Client: The target is the SEA domain of mouse uromodulin-like 1: DAQVFQVTIRIMDRNLTEQILDCSSGEFWNFSRQLFHEVQNSFPQAISDLYRQGRLRMQIVSLQAGSLVVTLRLTLQDPDFSVGVHTLTPMLPVLSVSNVFQVDQQRTFVQDWDE

The starting antibody Fv, numbered sequentially along each chain, is: VH: QVQLQQSGPRLVRPSQTLSLTCAISGDSVSSTLASWSWIRQSPSRGLEWLGRTYYSKKWSDDYAVSVKSRITVNPDTSRNQFTLQLNSVTPEDTALYYCARLLGFVYWWGDYFDYWGQGTLVTVSS VL: QSALTQPASVSGSPGQSITISCTGTSSDVAGFELVSWYQQHPDKAPKVLLYEVSIRPSGVSSRFSGSKSGNTASLTISGLQAEDQADYHCSSIIGQTNTVFGGGTKLTVL

Consultant: All structures and binding effects here come from computation, not measurement.

Client: Should the candidate with heavy-chain serine 60 to arginine, leucine 103 to aspartate and tryptophan 109 to serine be considered a gain-of-binding variant?

Consultant: Yes, a large predicted gain, and all three carry forward. The start has no reliable placement on the target. Now heavy-chain Asp103 forms a salt bridge with target Arg57 and hydrogen-bonds to target Gln59, heavy-chain Ser109 rests against target Phe36, and heavy-chain Arg60 grazes target Leu21 and Asp22. Their contributions cannot be separated.

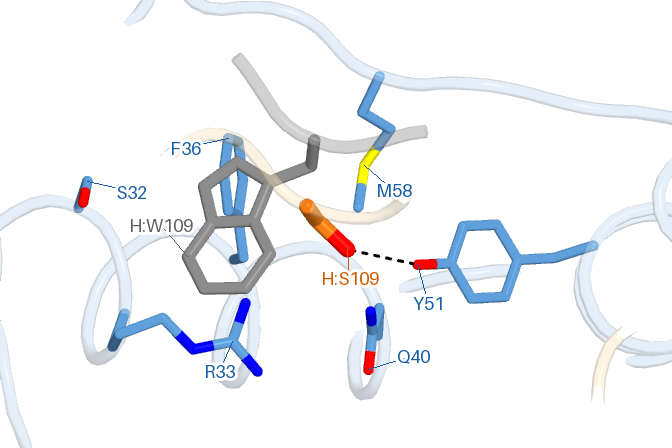
Heavy-chain tryptophan 109 (old, gray) to serine (new, orange), with target residues including Phe36 and Met58 in blue. Dashes in these pictures mark polar contacts in a single prediction; the discussion ignores those that don't recur across predictions.

Client: What happens to binding with heavy-chain aspartate 111 to glutamate and light-chain glutamate 52 to glutamine?

Consultant: It likely drops sharply. Heavy-chain Asp111 pairs with target Arg57, and light-chain Glu52 hydrogen-bonds to target Tyr51. Both substitutions are conservative, yet together they leave no dependable docking, and either could be responsible.

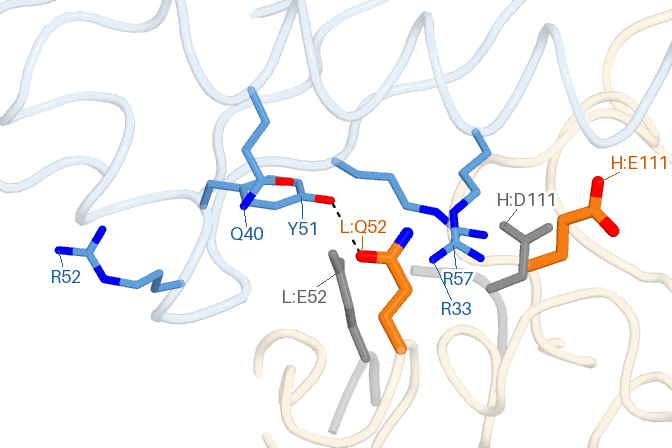
Light-chain glutamate 52 to glutamine and heavy-chain aspartate 111 to glutamate, with target Tyr51 and Arg57.

Client: Does heavy-chain serine 56 to phenylalanine represent an improvement?

Consultant: Yes, a predicted improvement, and it is kept. The serine in CDR-H2 has no lasting contact, whereas the ring reaches target Cys23 and Leu63, probably burying nonpolar surface. Heavy-chain Lys57 also gains a hydrogen bond to that leucine's backbone.

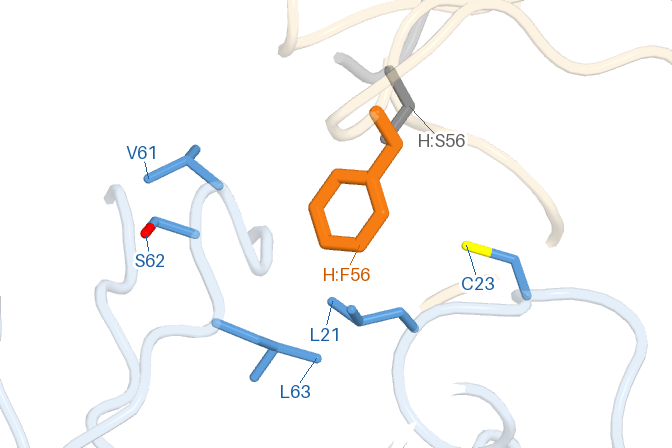
Heavy-chain serine 56 to phenylalanine, with target Cys23 and Leu63.

Client: After heavy-chain tyrosine 54 to phenylalanine and light-chain alanine 30 to glutamate, does the binder attach better?

Consultant: No, it is expected to attach about as before, so neither is kept. The heavy-chain ring meets target Cys23 with or without its hydroxyl, while the glutamate in CDR-L1 newly touches target Trp29.

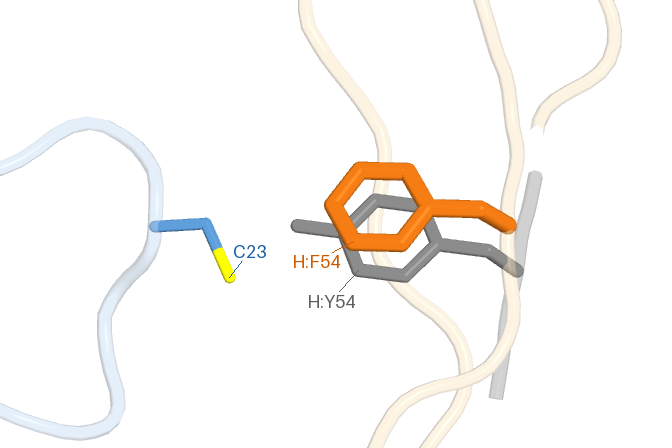
Heavy-chain tyrosine 54 to phenylalanine, with target Cys23.

Client: Explain what light-chain alanine 30 to glutamate does alone.

Consultant: It impairs predicted binding. The glutamate again reaches target Trp29, but heavy-chain Phe56 loses target Leu63 and heavy-chain Trp108 loses target Phe36. Such losses may outweigh the contacts gained.

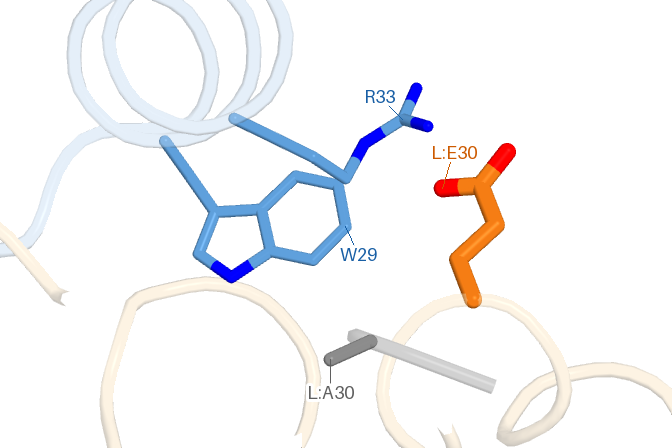
Light-chain alanine 30 to glutamate, with target Trp29 and Arg33.

Client: Is binding diminished with light-chain isoleucine 55 to aspartate?

Consultant: Yes, greatly, according to the prediction. This CDR-L2 isoleucine lies against target Tyr51; with aspartate, no convincing complex forms. A short, charged group is probably a poor replacement for hydrocarbon beside that ring.

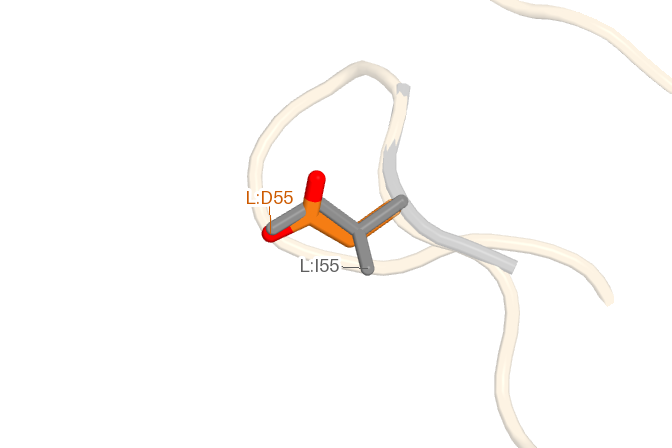
Light-chain isoleucine 55 to aspartate, with the old binder overlaid on the new pose and no target residue near enough to draw.

Client: Should heavy-chain lysine 57 to glutamate count as a gain?

Consultant: Yes, it gains predicted binding and joins the best design so far. Contact with target Leu21 persists, while the hydrogen bond moves from the backbone of target Leu63 to target Gln64. The carboxylate may suit this polar neighbour better.

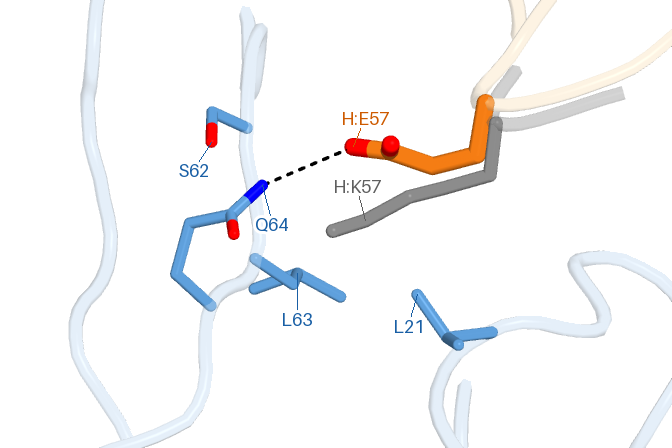
Heavy-chain lysine 57 to glutamate, with target Leu21, Leu63 and Gln64.

Client: What happens with light-chain alanine 30 to glutamate on this background?

Consultant: Binding likely stays put, and alanine remains. Glutamate turns a glancing contact with target Arg33 into a fuller one, but no salt bridge appears despite their opposite charges.

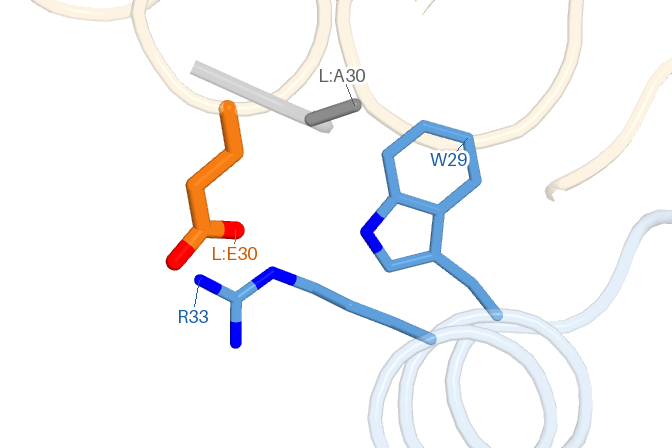
Light-chain alanine 30 to glutamate, beside target Trp29 and Arg33.

Client: Does heavy-chain glycine 110 to phenylalanine improve binding?

Consultant: No, it is a predicted regression. The ring reaches target Phe36 and Met58, but the backbone hydrogen bonds from heavy-chain positions 110 and 103 to target Arg57 disappear. The bulk may distort CDR-H3.

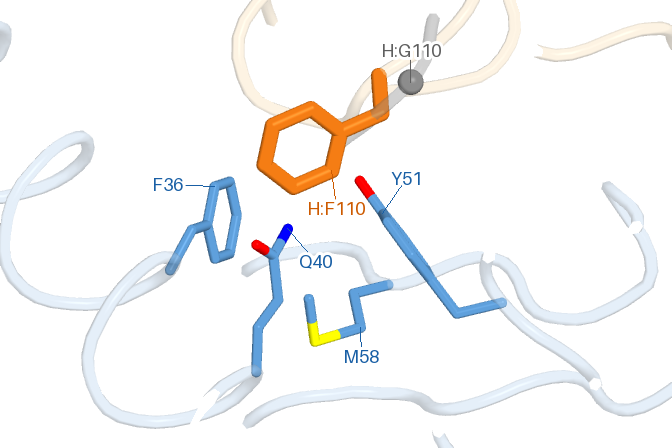
Heavy-chain glycine 110 to phenylalanine, with target Phe36 and Met58.

Client: Does the binder attach better after heavy-chain tryptophan 108 to tyrosine?

Consultant: No, about as before in the model, so tryptophan stays. Both rings lie against Ser32 and Phe36 on the target helix. Tyrosine adds contact with target Trp29 and a hydrogen bond to target Arg33, without evident benefit.

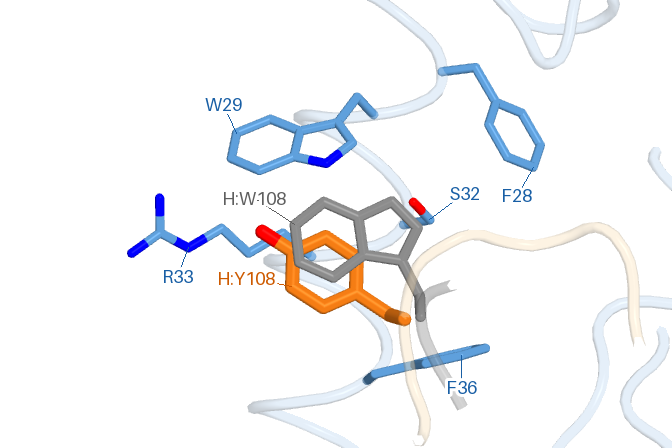
Heavy-chain tryptophan 108 to tyrosine, with target Trp29, Ser32, Arg33 and Phe36.

Client: Explain what heavy-chain glycine 110 to glutamine plus light-chain leucine 34 to methionine does.

Consultant: The pair impairs computed binding. Glutamine preserves the backbone bond to target Arg57 and adds target Tyr51 and Met58; methionine touches target Trp29 as leucine does. These contacts do not explain the decline, though losing glycine's flexibility might.

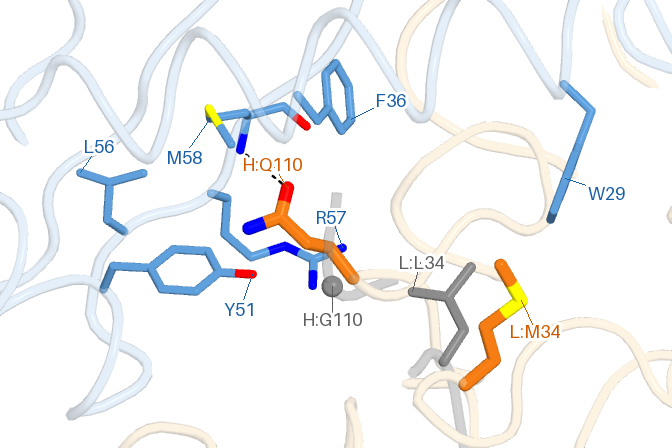
Heavy-chain glycine 110 to glutamine and light-chain leucine 34 to methionine, with target Trp29, Arg57 and Met58.

Client: Is binding diminished with light-chain isoleucine 93 to valine?

Consultant: No, it is predicted to hold level, and isoleucine stays. The shorter side chain in CDR-L3 no longer reaches target Trp29. That contact may be dispensable, or offset by new hydrogen bonds from heavy-chain Tyr107 to the target backbone.

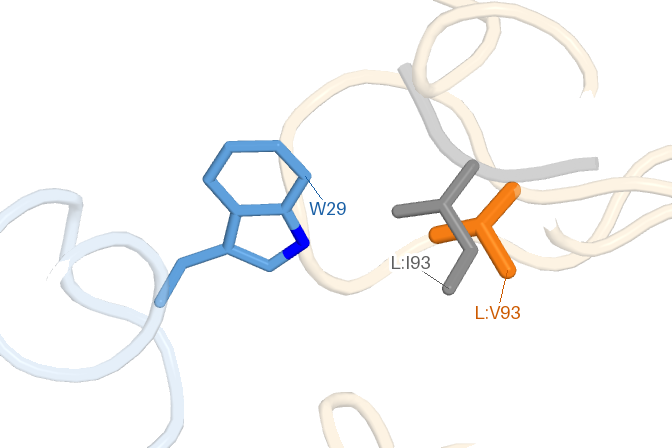
Light-chain isoleucine 93 to valine, with target Trp29.

Client: Should the candidate with heavy-chain arginine 52 to valine, heavy-chain phenylalanine 56 to leucine and light-chain tyrosine 51 to glutamine count as a gain?

Consultant: No, the predicted loss is large, with no credible docking left. Beforehand, heavy-chain Phe56 contacts target Leu21, Ile60, Ser62 and Leu63, and light-chain framework Tyr51 leans on target Arg57. Heavy-chain Arg52 has no steady target partner but could support the loops. No single substitution can be blamed.

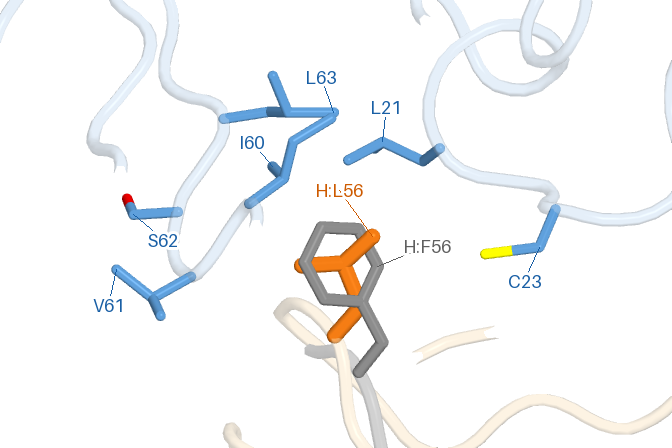
Heavy-chain phenylalanine 56 to leucine, with target Leu21, Ile60, Ser62 and Leu63.

Client: What happens to binding with light-chain threonine 97 to leucine?

Consultant: It likely stays put, so threonine remains. Leucine keeps the contact with target Ser24 and adds target Trp29, but light-chain Ile93 loses that same tryptophan, suggesting an even trade.

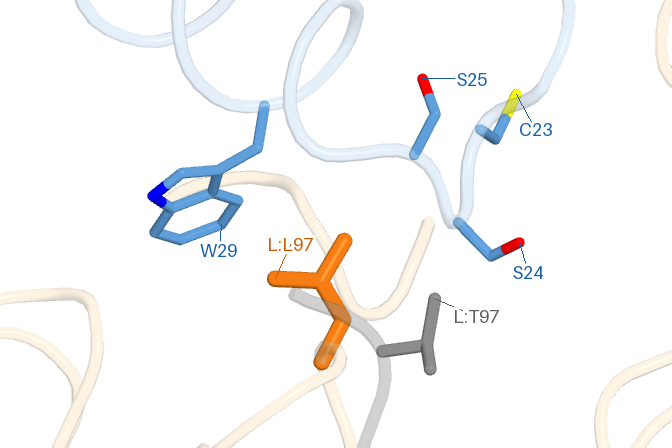
Light-chain threonine 97 to leucine, with target Ser24 and Trp29.

Client: Does heavy-chain valine 106 to arginine represent an improvement?

Consultant: No, modelled binding is neither better nor worse, and valine stays. Both touch target Cys23 and Phe28, and arginine adds hydrogen bonds to the target backbone at Cys23 and Ser25. However, CDR-H3 loses its backbone bonds to target Arg57, perhaps cancelling the benefit.

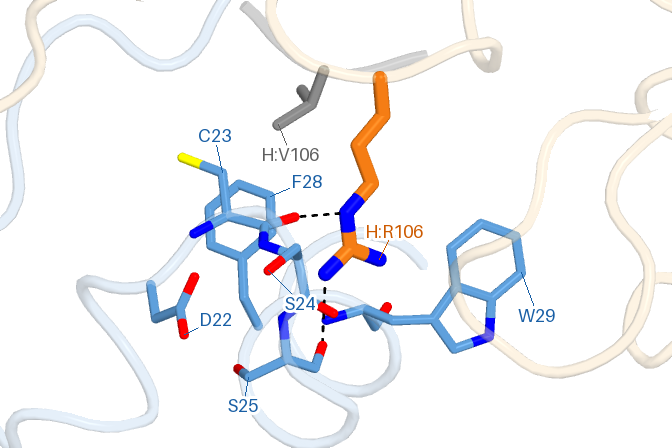
Heavy-chain valine 106 to arginine, with target Cys23, Ser25 and Phe28.

Client: After heavy-chain leucine 33 to tyrosine, serine 109 to asparagine and glycine 110 to isoleucine, does the binder attach better?

Consultant: No, it is predicted to attach far less well, and it shifts position. The CDR-H1 leucine holds target Gln59 and Arg73, which tyrosine only brushes. Asparagine hydrogen-bonds to target Met58 but gives up target Phe36, and isoleucine loses glycine's backbone bond to target Arg57. Their combined bulk may displace the loops.

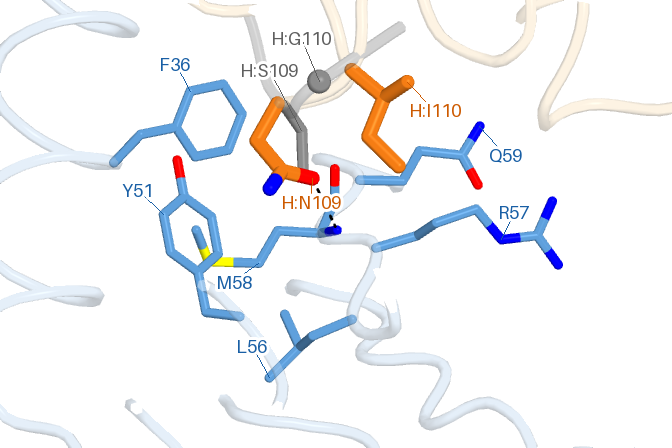
Heavy-chain serine 109 to asparagine and glycine 110 to isoleucine, with target Phe36, Arg57 and Met58.

Client: Explain what heavy-chain serine 109 to isoleucine does.

Consultant: It impairs expected binding. Either residue touches target Phe36 and Met58, but with isoleucine, light-chain Glu52 loses its packing against target Tyr51, as does heavy-chain Leu33 against target Gln59. The branched side chain may nudge other loops away.

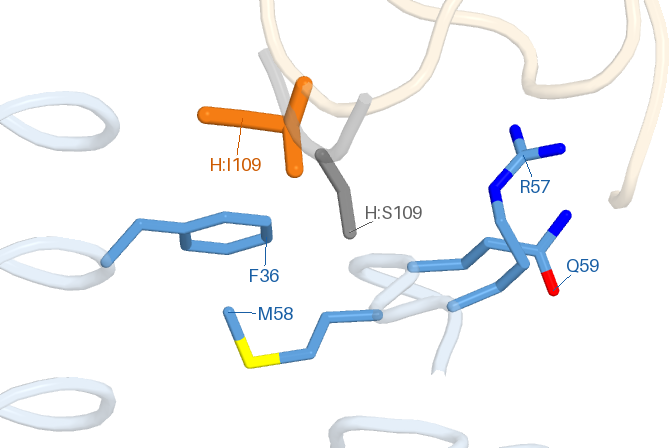
Heavy-chain serine 109 to isoleucine, with target Phe36 and Met58.

Client: Is binding diminished with heavy-chain aspartate 111 to serine plus light-chain alanine 30 to glutamate?

Consultant: No, predicted binding is enhanced, and both are kept. Serine gives up the salt bridge and only skims target Arg57. The glutamate settles against target Trp29, whose backbone gains a hydrogen bond from heavy-chain Trp108. Glutamate alone is neutral on this background, so the serine or the pairing probably matters, perhaps by letting CDR-H3 resettle.

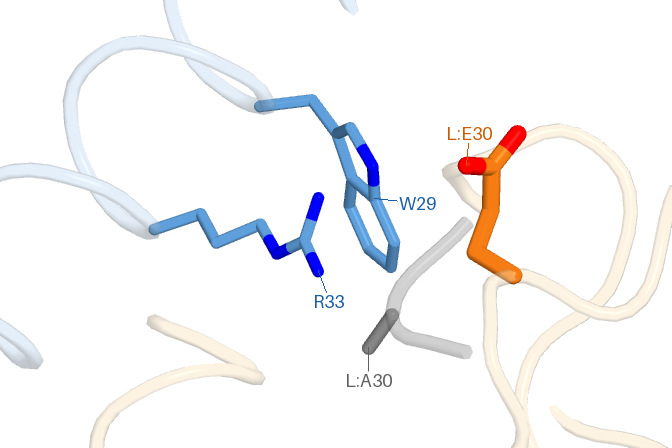
Light-chain alanine 30 to glutamate, near target Trp29 and Arg33.

Client: Should light-chain glutamine 96 to tyrosine be considered a gain?

Consultant: No, it is computed to be neutral and is not kept. Tyrosine retains target Trp29 and extends over target Ser25 and Gly26, while heavy-chain Asp103 loses its backbone bond to target Arg57. Broader contact brings no net advantage.

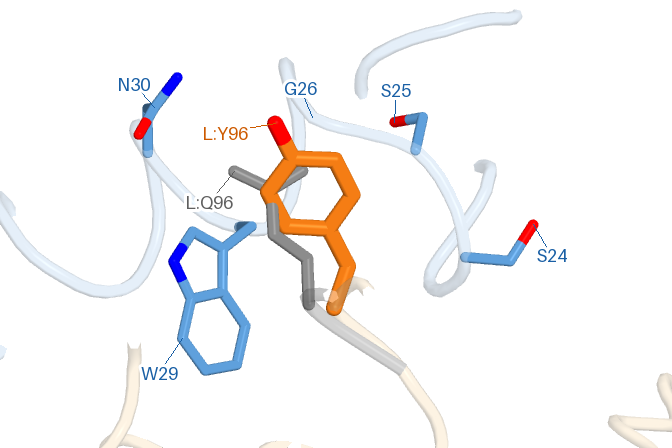
Light-chain glutamine 96 to tyrosine, with target Ser25, Gly26 and Trp29.

Client: Which candidate is best overall?

Consultant: The one carrying heavy-chain Phe56, Glu57, Arg60, Asp103, Ser109 and Ser111 with light-chain Glu30. It is predicted to bind far better than the start, through a confidently modelled interface: VH: QVQLQQSGPRLVRPSQTLSLTCAISGDSVSSTLASWSWIRQSPSRGLEWLGRTYYFEKWRDDYAVSVKSRITVNPDTSRNQFTLQLNSVTPEDTALYYCARLDGFVYWSGSYFDYWGQGTLVTVSS VL: QSALTQPASVSGSPGQSITISCTGTSSDVEGFELVSWYQQHPDKAPKVLLYEVSIRPSGVSSRFSGSKSGNTASLTISGLQAEDQADYHCSSIIGQTNTVFGGGTKLTVL

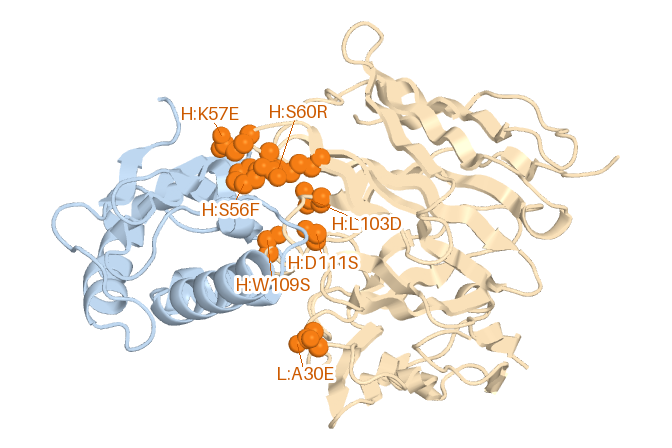
The final complex, with the target pale blue, the binder pale orange and side chains differing from the start as orange spheres.

Client: What does this target want from a binder?

Consultant: The predictions favor a CDR-H3 that spans the target's strand and helix. Acidic heavy-chain Asp103 and the backbone of heavy-chain Gly110 hold target Arg57, small heavy-chain Ser109 fits against target Phe36, and tryptophan or tyrosine at heavy-chain 108 covers the helix near target Trp29.

Around it, they favor aromatic heavy-chain Phe56 on the nonpolar patch at target Cys23 and Leu63, and glutamate over lysine at heavy-chain 57. Target Tyr51 takes a hydrogen bond from light-chain Glu52 and nonpolar packing from light-chain Ile55. Serine at heavy-chain 111 is favored together with light-chain Glu30, even at the cost of a salt bridge.

They disfavor bulk at heavy-chain 109 and 110, aspartate at light-chain 55, and heavy-chain Glu111 combined with light-chain Gln52. Larger side chains reaching toward target Ser25 and Trp29 add contacts but, alone, no predicted binding strength.